The target is a GLPGLI family protein from Aquimarina.

Target sequence: MKHYKILLLLCLSFLSTSFNSSHPIKLTSSLIEHNAKTNTFVMECRLFIDDFTFSINDTFTKNINLSNLSKTDIKGIESYFARYYKVSINDEYFPFKYKSSEVMEKQNVISIKFYRDIPKIEEGDQICIENTLFFEEFGFLQSNRITLRLPPFIEENYFDITSFDEPISLNL

Starting nanobody, numbered sequentially along the chain: QVQLVESGGGLVQPGRSLRLSCAASGYTISKKVTAWYRQAPGKQRELVASITYDGYTSYADSVKGRFTISRDNGKNTVYLQMNSLKPEDTAVYYCNVGARNYWGQGTQVTVSS

Predicted starting complex, target first:
């Protein structure tokens, strides 16, 4: 991959000047899982606290305190994910609802859990996942890792998505 | 409502310098990745330099040591200082803000004797 080689060369550089971060890979991780008995999607997303706080404030929240979320903060989180983490079935997008979150202060991570009740998924359905978290802040350095579990069609698939990649598109 | 105004392009002799500017309005660049791309005739658009919201810079190998990207958050402006210009630097240079969000119209840089 040309992007891979370009990134590697940039990291191998050199110059006495810029050692701000020699080659940080910026990362989120998330799990999307469907429970066929309840027809419920759940999504858990883990983000670095400082990057998330910086990204969500001003447009979606004001001075968010991740350790003590207000109702307005929760609505801001739902709007933020509706913009940057889009999931569709047969071209019909559905926003996730906030369920809970946990701040893991030592790791500088927040884990946010979401849910959505939807009709049964069936063989032949097209699932599209567009995760653009932090692309606006970090560009091609951002990697969004997604674990997908959609039994009985998909037991477990893994994806790494950068700003150069197309959205995930799967036929069940 | 969002505008990216590029300036500083032109015709220069090899070995000279130019400074490109991209002033943004209607959109705050301090929270976003900002980049310069270029496209020469008959070639694909390529990344030249980028700066992340927290200040990490990246450069294409062909410009390392000659070009410097910087940002002035107070002026909502990103710059590309281009030193030791070569004929192969001839291209239209585009400002990009927020990765997929906004592109400028481009400014022509021509390096020729």
């Amino acid at each position: 991959m040309k992007h891979y080689k370009i990134l590697l060369l940039l990291c191998l550089s050199f110059l006495s000047t810029s050692f701000n971060s020699s080659h940080p890979i910026k990362l989120t991780s998330s799990l999307i899982e469907h429970n066929a008995k309840t027809n419920t999607f759940v999504m858990e997303c883990r983000l670095f606290i400082d990057d998330f706080t910086f990204s969500i404030n001003d447009t979606f929240t004001k001075n968010i305190n991740l350790s003590n979320l207000s109702k307005t903060d929760i609505k801001g989180i739902e709007s933020y994910f509706a913009r940057y983490y889009k999931v569709s079935i047969n071209d019909e997008y559905f926003p996730f609802k906030y369920k809970s979150s946990e701040v893991m202060e030592k790791q500088n991570v927040i884990s946010i859990k979401f849910y959505r009740d939807i009709p049964k998924i069936e063989e032949g359905d097209q699932i599209c996942i567009e995760n653009t978290l932090f692309f606006e802040e970090f560009g091609f350095l951002q990697s969004n890792r997604i674990t997908l579990r959609l039994p009985p069609f998909i037991e477990e698939n893994y994806f790494d998505i950068t700003s150069f990649d197309e959205p995930i598109s799967l036929n069940l | 409502q969002v505008q990216l105004v590029e300036s500083g392009g032109g015709l220069v002799q090899p070995g000279r310098s130019l400074r490109l500017s991209c002033a943004a309005s209607g959109y705050t660049i301090s929270k976003k990745v900002t980049a310069w791309y270029r496209q020469a005739p008959g070639k694909q658009r390529e990344l030249v330099a980028s700066i992340t919201y927290d200040g990490y810079t990246s450069y294409a190998d062909s410009v390392k040591g000659r070009f410097t990207i910087s940002r002035d958050n107070g002026k909502n402006t990103v710059y590309l200082q281009m030193n030791s210009l070569k004929p192969e630097d001839t291209a239209v240079y585009y400002c990009n803000v927020g990765a997929r969000n906004y592109w400028g119209q481009g400014t022509q840089v021509t390096v020729s004797s």

All structures described here, and all gains, losses and ties, come from computation rather than measurement.

Binder Tyr56, in CDR2, hydrogen-bonds to the backbone of the target's Ser22 and packs against Ser22, His23, Pro24 and Leu141. How does changing tyrosine 56 to aspartate compare with the starting design?

It probably matches it, so the start remains the running best. Aspartate only grazes the target's Pro24 and Lys26. Losing the ring's contacts at no clear cost suggests that they contribute little.

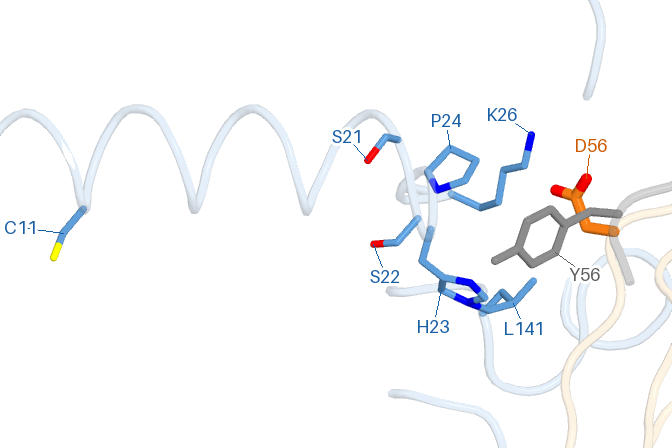
Tyrosine 56 to aspartate near the target's Ser22, His23, Pro24, Lys26 and Leu141, with the old side chain gray, the new one orange and target residues blue. The close-ups each come from a single predicted structure, whose polar contacts are dashed; the text follows the consensus of the predictions, so the two can differ.

Also in CDR2, Ser58 just brushes the target's Phe140. How would serine 58 to tyrosine change engagement?

It is predicted to strengthen engagement, and this mutant becomes the running best. Tyr58 packs against Phe140, plausibly covering a nonpolar ring that serine is too small to shield. The gain comes even though binder Tyr53 loses a hydrogen bond to target Asp51 and binder Tyr56 leaves target Leu141.

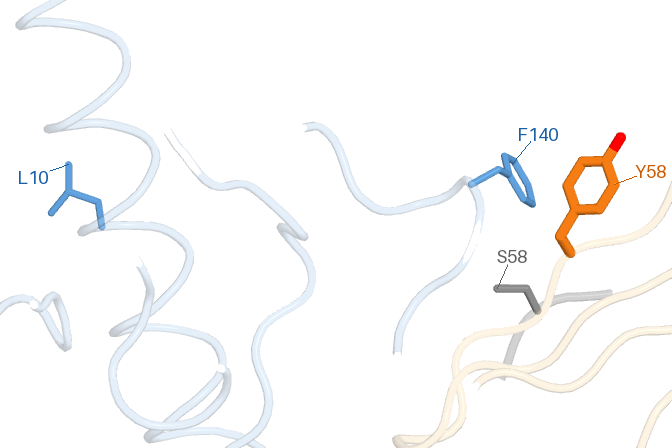
Serine 58 to tyrosine, with the target's Leu10 and Phe140.

In CDR3, Gly98 makes only glancing contact with the target's Glu136. Does glycine 98 to arginine make a weaker binder?

Yes, far weaker by prediction, and we keep glycine. A positive charge near a glutamate sounds attractive, but the mutant finds no reliable pose, leaving no contacts to interpret. Perhaps the loop needs glycine's small size or backbone freedom.

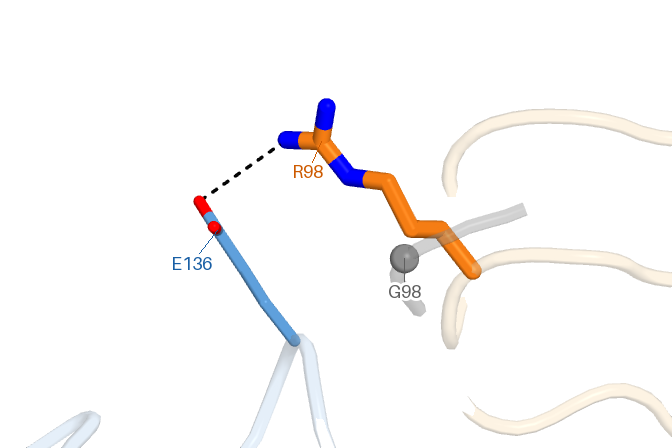
Glycine 98 to arginine, with the target's Glu136.

Val33, in CDR1, makes backbone-to-backbone hydrogen bonds with the target's Glu136 and Glu137 and lies against Glu137, Phe138 and Gly139. If we can afford only improvements, does valine 33 to tyrosine qualify?

It doesn't; predicted binding is flat, and valine stays. Tyrosine reaches target Phe140 but loses the backbone bond to Glu137, while the Tyr53 and Tyr56 contacts lost earlier return. These changes may roughly cancel.

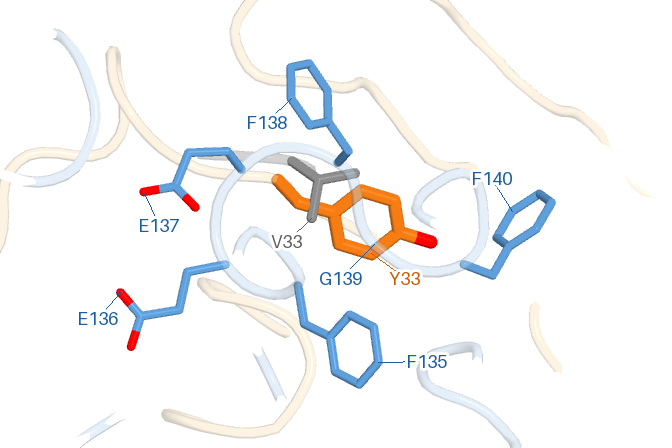
Valine 33 to tyrosine, beside target residues Phe135 through Phe140.

Tyr53, in CDR2, rests against the target's Phe54, Glu137 and Phe138. How does tyrosine 53 to alanine fare against the running best?

It probably outperforms it by a wide margin, and we carry it forward. Alanine still touches Phe54 and Glu137 and makes a backbone-to-backbone hydrogen bond with Glu137, while the neighboring binder Asp54 now packs against Phe138. The likely lesson is that a bulky ring can keep a loop from settling close to its partner.

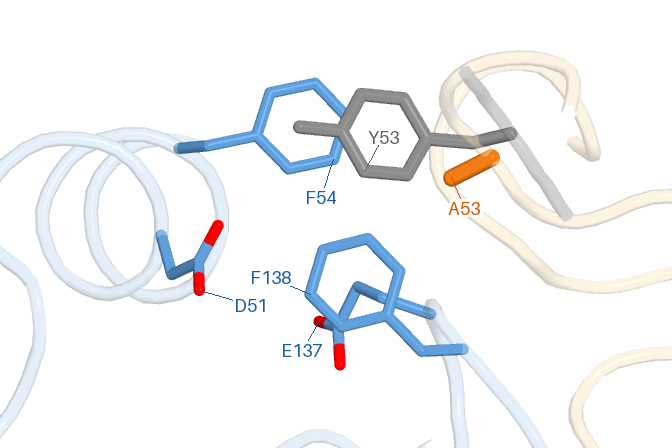
Tyrosine 53 to alanine, with the target's Asp51, Phe54, Glu137 and Phe138.

With Ala53 in place, binder Val33 still bonds to the backbone of target Glu136 and Glu137 and touches Glu137 through Gly139. How would valine 33 to tyrosine change engagement now?

It leaves predicted engagement about the same, so valine stays again. This time tyrosine keeps both backbone bonds while adding target Phe140. Binder Lys32 gains a salt bridge to target Asp58 and binder Ala99 meets target Phe135, but binder Lys31 loses its hydrogen bond to the backbone of target Phe54. More contacts need not mean a better design.

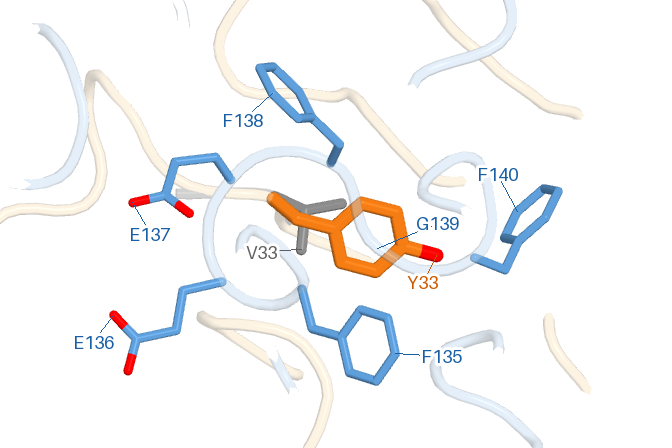
Valine 33 to tyrosine in the Ala53 background, beside target residues Phe135 through Phe140.

Return to binder Gly98 and its faint contact with target Glu136. Does glycine 98 to asparagine weaken binding?

Yes, predicted binding falls sharply, and the mutant is set aside. Asparagine packs against Glu136, but binder Arg100 loses its salt bridge to target Glu130 and its hydrogen bonds to the backbone of Ser163 and Asp165. Binder Asp54 also ends up near the like charge of target Asp51. Even a modest side chain here seems to unseat CDR3.

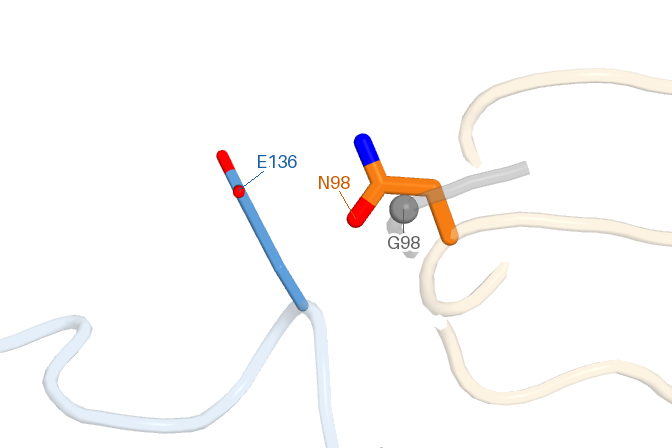
Glycine 98 to asparagine, with the target's Glu136.

Now take valine 33 to tyrosine, threonine 34 to asparagine, tyrosine 56 to isoleucine and threonine 57 to isoleucine together. Val33 holds the target's Glu136 to Gly139 stretch, Tyr56 touches target Pro24, and neither threonine has a lasting contact. Does this mutant earn a place in a budget reserved for improvements?

It does; predicted binding goes up, and all four substitutions enter the running best. Tyr33 keeps both backbone bonds and packs against Phe138, Gly139 and Phe140, while Ile56 lies against target Leu141, a good nonpolar match. Asn34 and Ile57 make no steady contact with the target. Binder Lys31, Lys32 and Ala99 change contacts just as in the previous Tyr33 mutant. Since Tyr33 alone was neutral, the gain presumably involves the other substitutions, but we cannot assign it to any one.

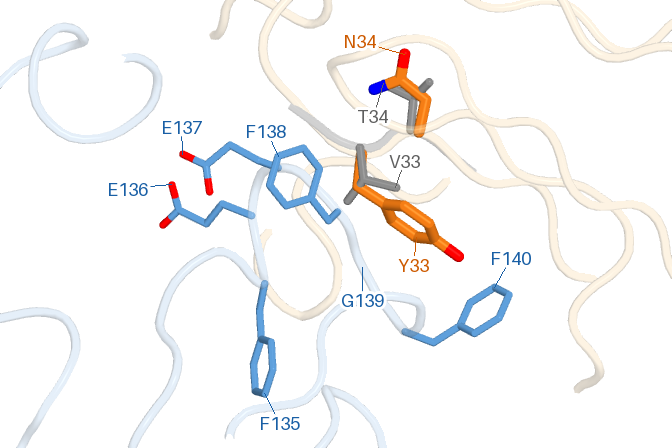
Valine 33 to tyrosine and threonine 34 to asparagine, beside target residues Phe135 through Phe140.

Tyr27, in CDR1, only skims the target's Glu136. How does tyrosine 27 to phenylalanine measure up to the running best?

It probably ties, and we keep tyrosine. Phenylalanine has no lasting target contact, and binder Lys32 loses its salt bridge to target Glu137. Neither the hydroxyl nor that bridge appears essential.

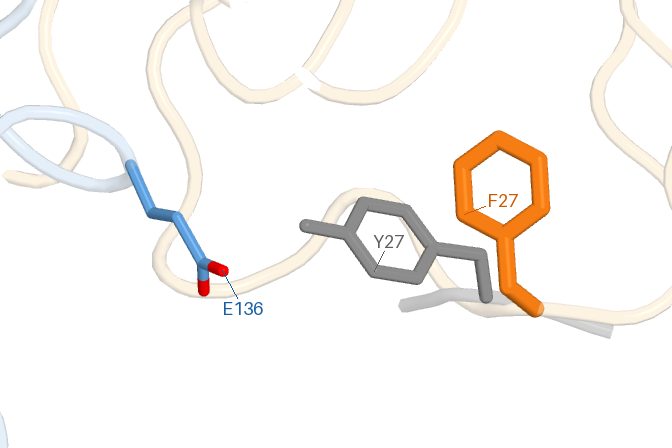
Tyrosine 27 to phenylalanine, with the target's Glu136.

Binder Tyr33 bonds to the backbone of the target's Glu136 and Glu137 and covers Phe138 through Phe140. What would tyrosine 33 to lysine do to engagement?

It is predicted to weaken engagement greatly, so tyrosine stays. No dependable pose emerges. Despite the nearby glutamates, the side chain at this position faces a largely nonpolar patch, where a charge may be costly to bury.

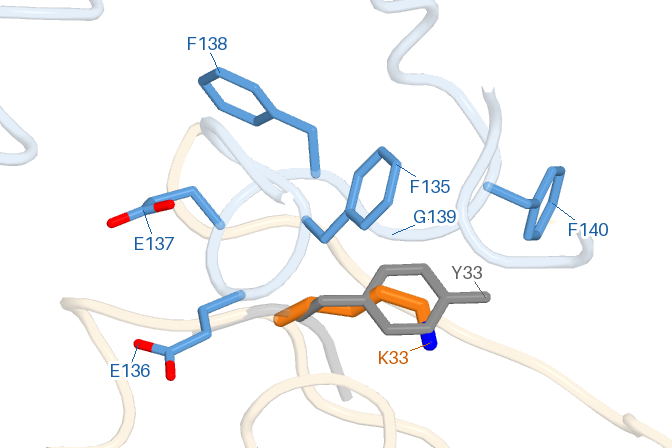
Tyrosine 33 to lysine, beside target residues Phe135 through Phe140.

In the running best, binder Gly98 lightly touches the target's Phe135 and Glu136. Is the binder weaker with glycine 98 to phenylalanine?

Yes, the prediction is weaker, and glycine remains. The ring packs against Glu136 and binder Ala99 reaches target Gly139. However, binder Arg100 loses its bonds to the backbone of target Ser163 and Asp165, and binder Asn101 loses its bond to Glu136. As with asparagine, new packing seems to come at the expense of the loop's hydrogen bonds.

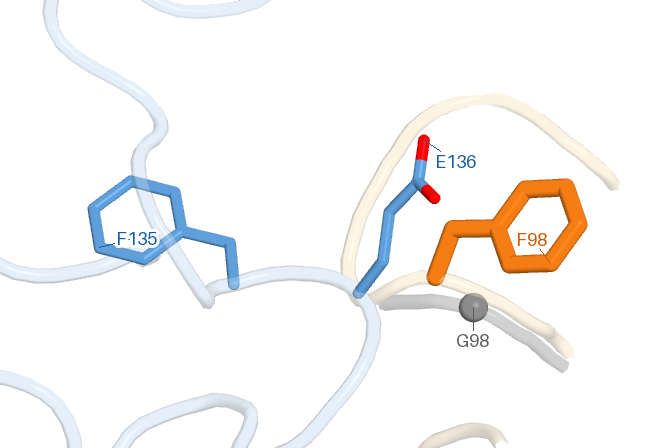
Glycine 98 to phenylalanine, with the target's Phe135 and Glu136.

Binder Tyr58 sits against the target's Phe140. If only gains are worth paying for, does tyrosine 58 to asparagine qualify?

It doesn't; expected binding goes down, and we retain tyrosine. Asparagine still touches Phe140, so contact alone does not explain the drop. Both serine and asparagine trail tyrosine, which suggests that a broad aromatic face suits Phe140 better than a small polar group.

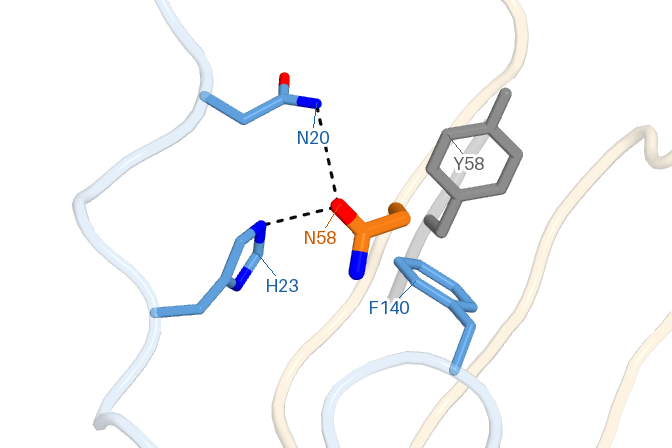
Tyrosine 58 to asparagine, with the target's Asn20, His23 and Phe140.

Consider binder Tyr33 again, with its two backbone bonds and its packing on target Phe138 through Phe140. Where does tyrosine 33 to leucine stand relative to the running best?

It probably falls far below it, and is dropped. Leucine keeps only the backbone bond to target Glu136 and loses the packing, while binder Ala99 leaves target Phe135. Being nonpolar is apparently not enough. Valine did about as well as tyrosine in earlier backgrounds, so shape may matter, or the preference both share for an extended backbone.

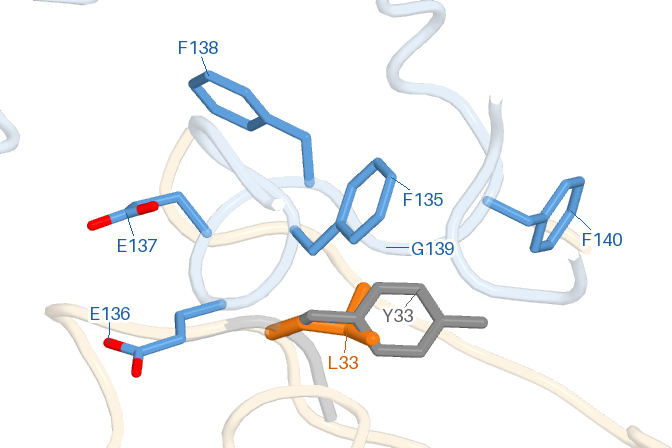
Tyrosine 33 to leucine, beside target residues Phe135 through Phe140.

Binder Gly98 still sits at the edge of target Phe135 and Glu136. How would glycine 98 to proline alter engagement?

Modelled engagement weakens greatly, and we keep glycine. Proline makes no steady target contact, and binder Arg100 and Asn101 lose the same hydrogen bonds as with phenylalanine. Binder Ala99 and Arg100 turn to Glu136, with Arg100 forming a salt bridge but also nearing the like charge of target Arg83. Four very different replacements all do worse, which points to a loop shape that depends on glycine.

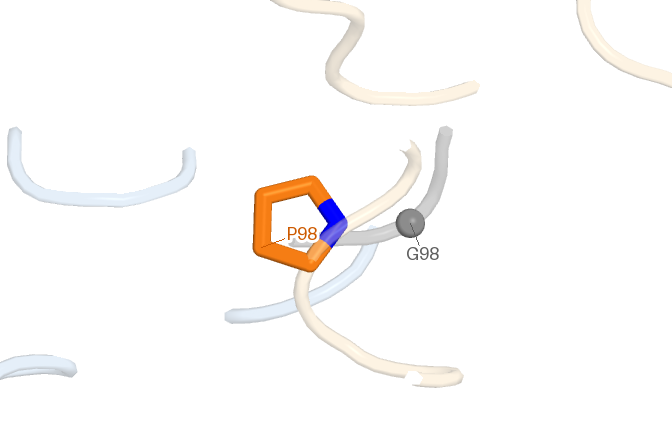
Glycine 98 to proline, with the old binder laid onto the new pose and no target residue close enough to draw.

Next door in CDR3, Ala99 packs against the target's Phe135. Does alanine 99 to glutamate weaken the binder?

Yes, it is predicted to be weaker, so alanine stays. Glutamate keeps Phe135, reaches target Gly139 and Ser163, and hydrogen-bonds to Ser163, while binder Asn101 stops packing against target Glu136. The added contacts do not account for the loss, but bringing a negative charge to an already acidic surface may.

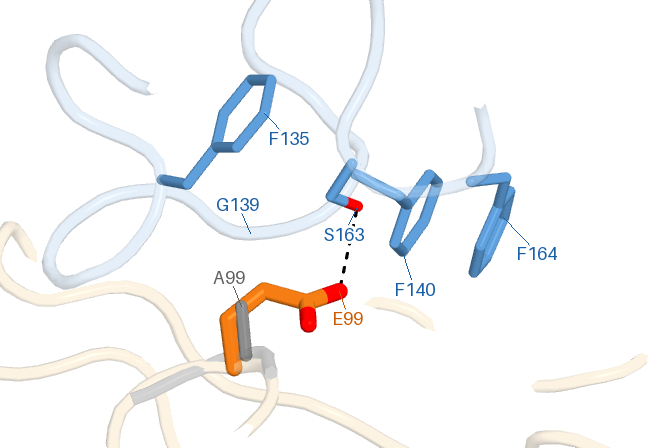
Alanine 99 to glutamate, with the target's Phe135, Gly139, Phe140, Ser163 and Phe164.

The best design overall therefore carries Tyr33, Asn34, Ala53, Ile56, Ile57 and Tyr58. It has a confidently modelled interface and is predicted to bind far better than the start.

Final sequence: QVQLVESGGGLVQPGRSLRLSCAASGYTISKKYNAWYRQAPGKQRELVASITADGIIYYADSVKGRFTISRDNGKNTVYLQMNSLKPEDTAVYYCNVGARNYWGQGTQVTVSS

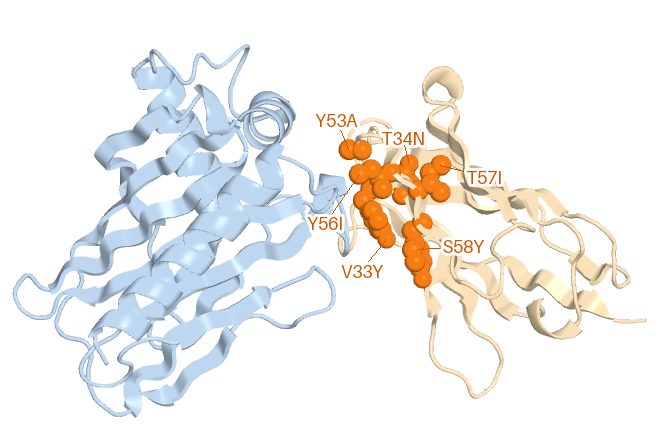
The whole final complex, with the target pale blue, the binder pale orange and side chains that differ from the start as orange spheres.

So what does this target want? The predictions favor a close fit along its Phe135 to Leu141 stretch, with binder residues 33 and 53 bonding to the backbone at Glu136 and Glu137. They favor tyrosine or valine at binder position 33, little bulk at 53 and an aromatic ring at 58 against target Phe140, while 56 is more forgiving. Around this core, binder Lys32 pairs with target Asp58, Glu136 and Glu137, and binder Asp54 with target Lys26.

In CDR3, the predictions favor glycine at 98 and alanine at 99, with binder Arg100 bonded to the backbone of target Ser163 and Asp165, and binder Asn101 to target Glu136. They argue against replacing Gly98, and against lysine or leucine at 33, a small polar residue at 58 and glutamate at 99.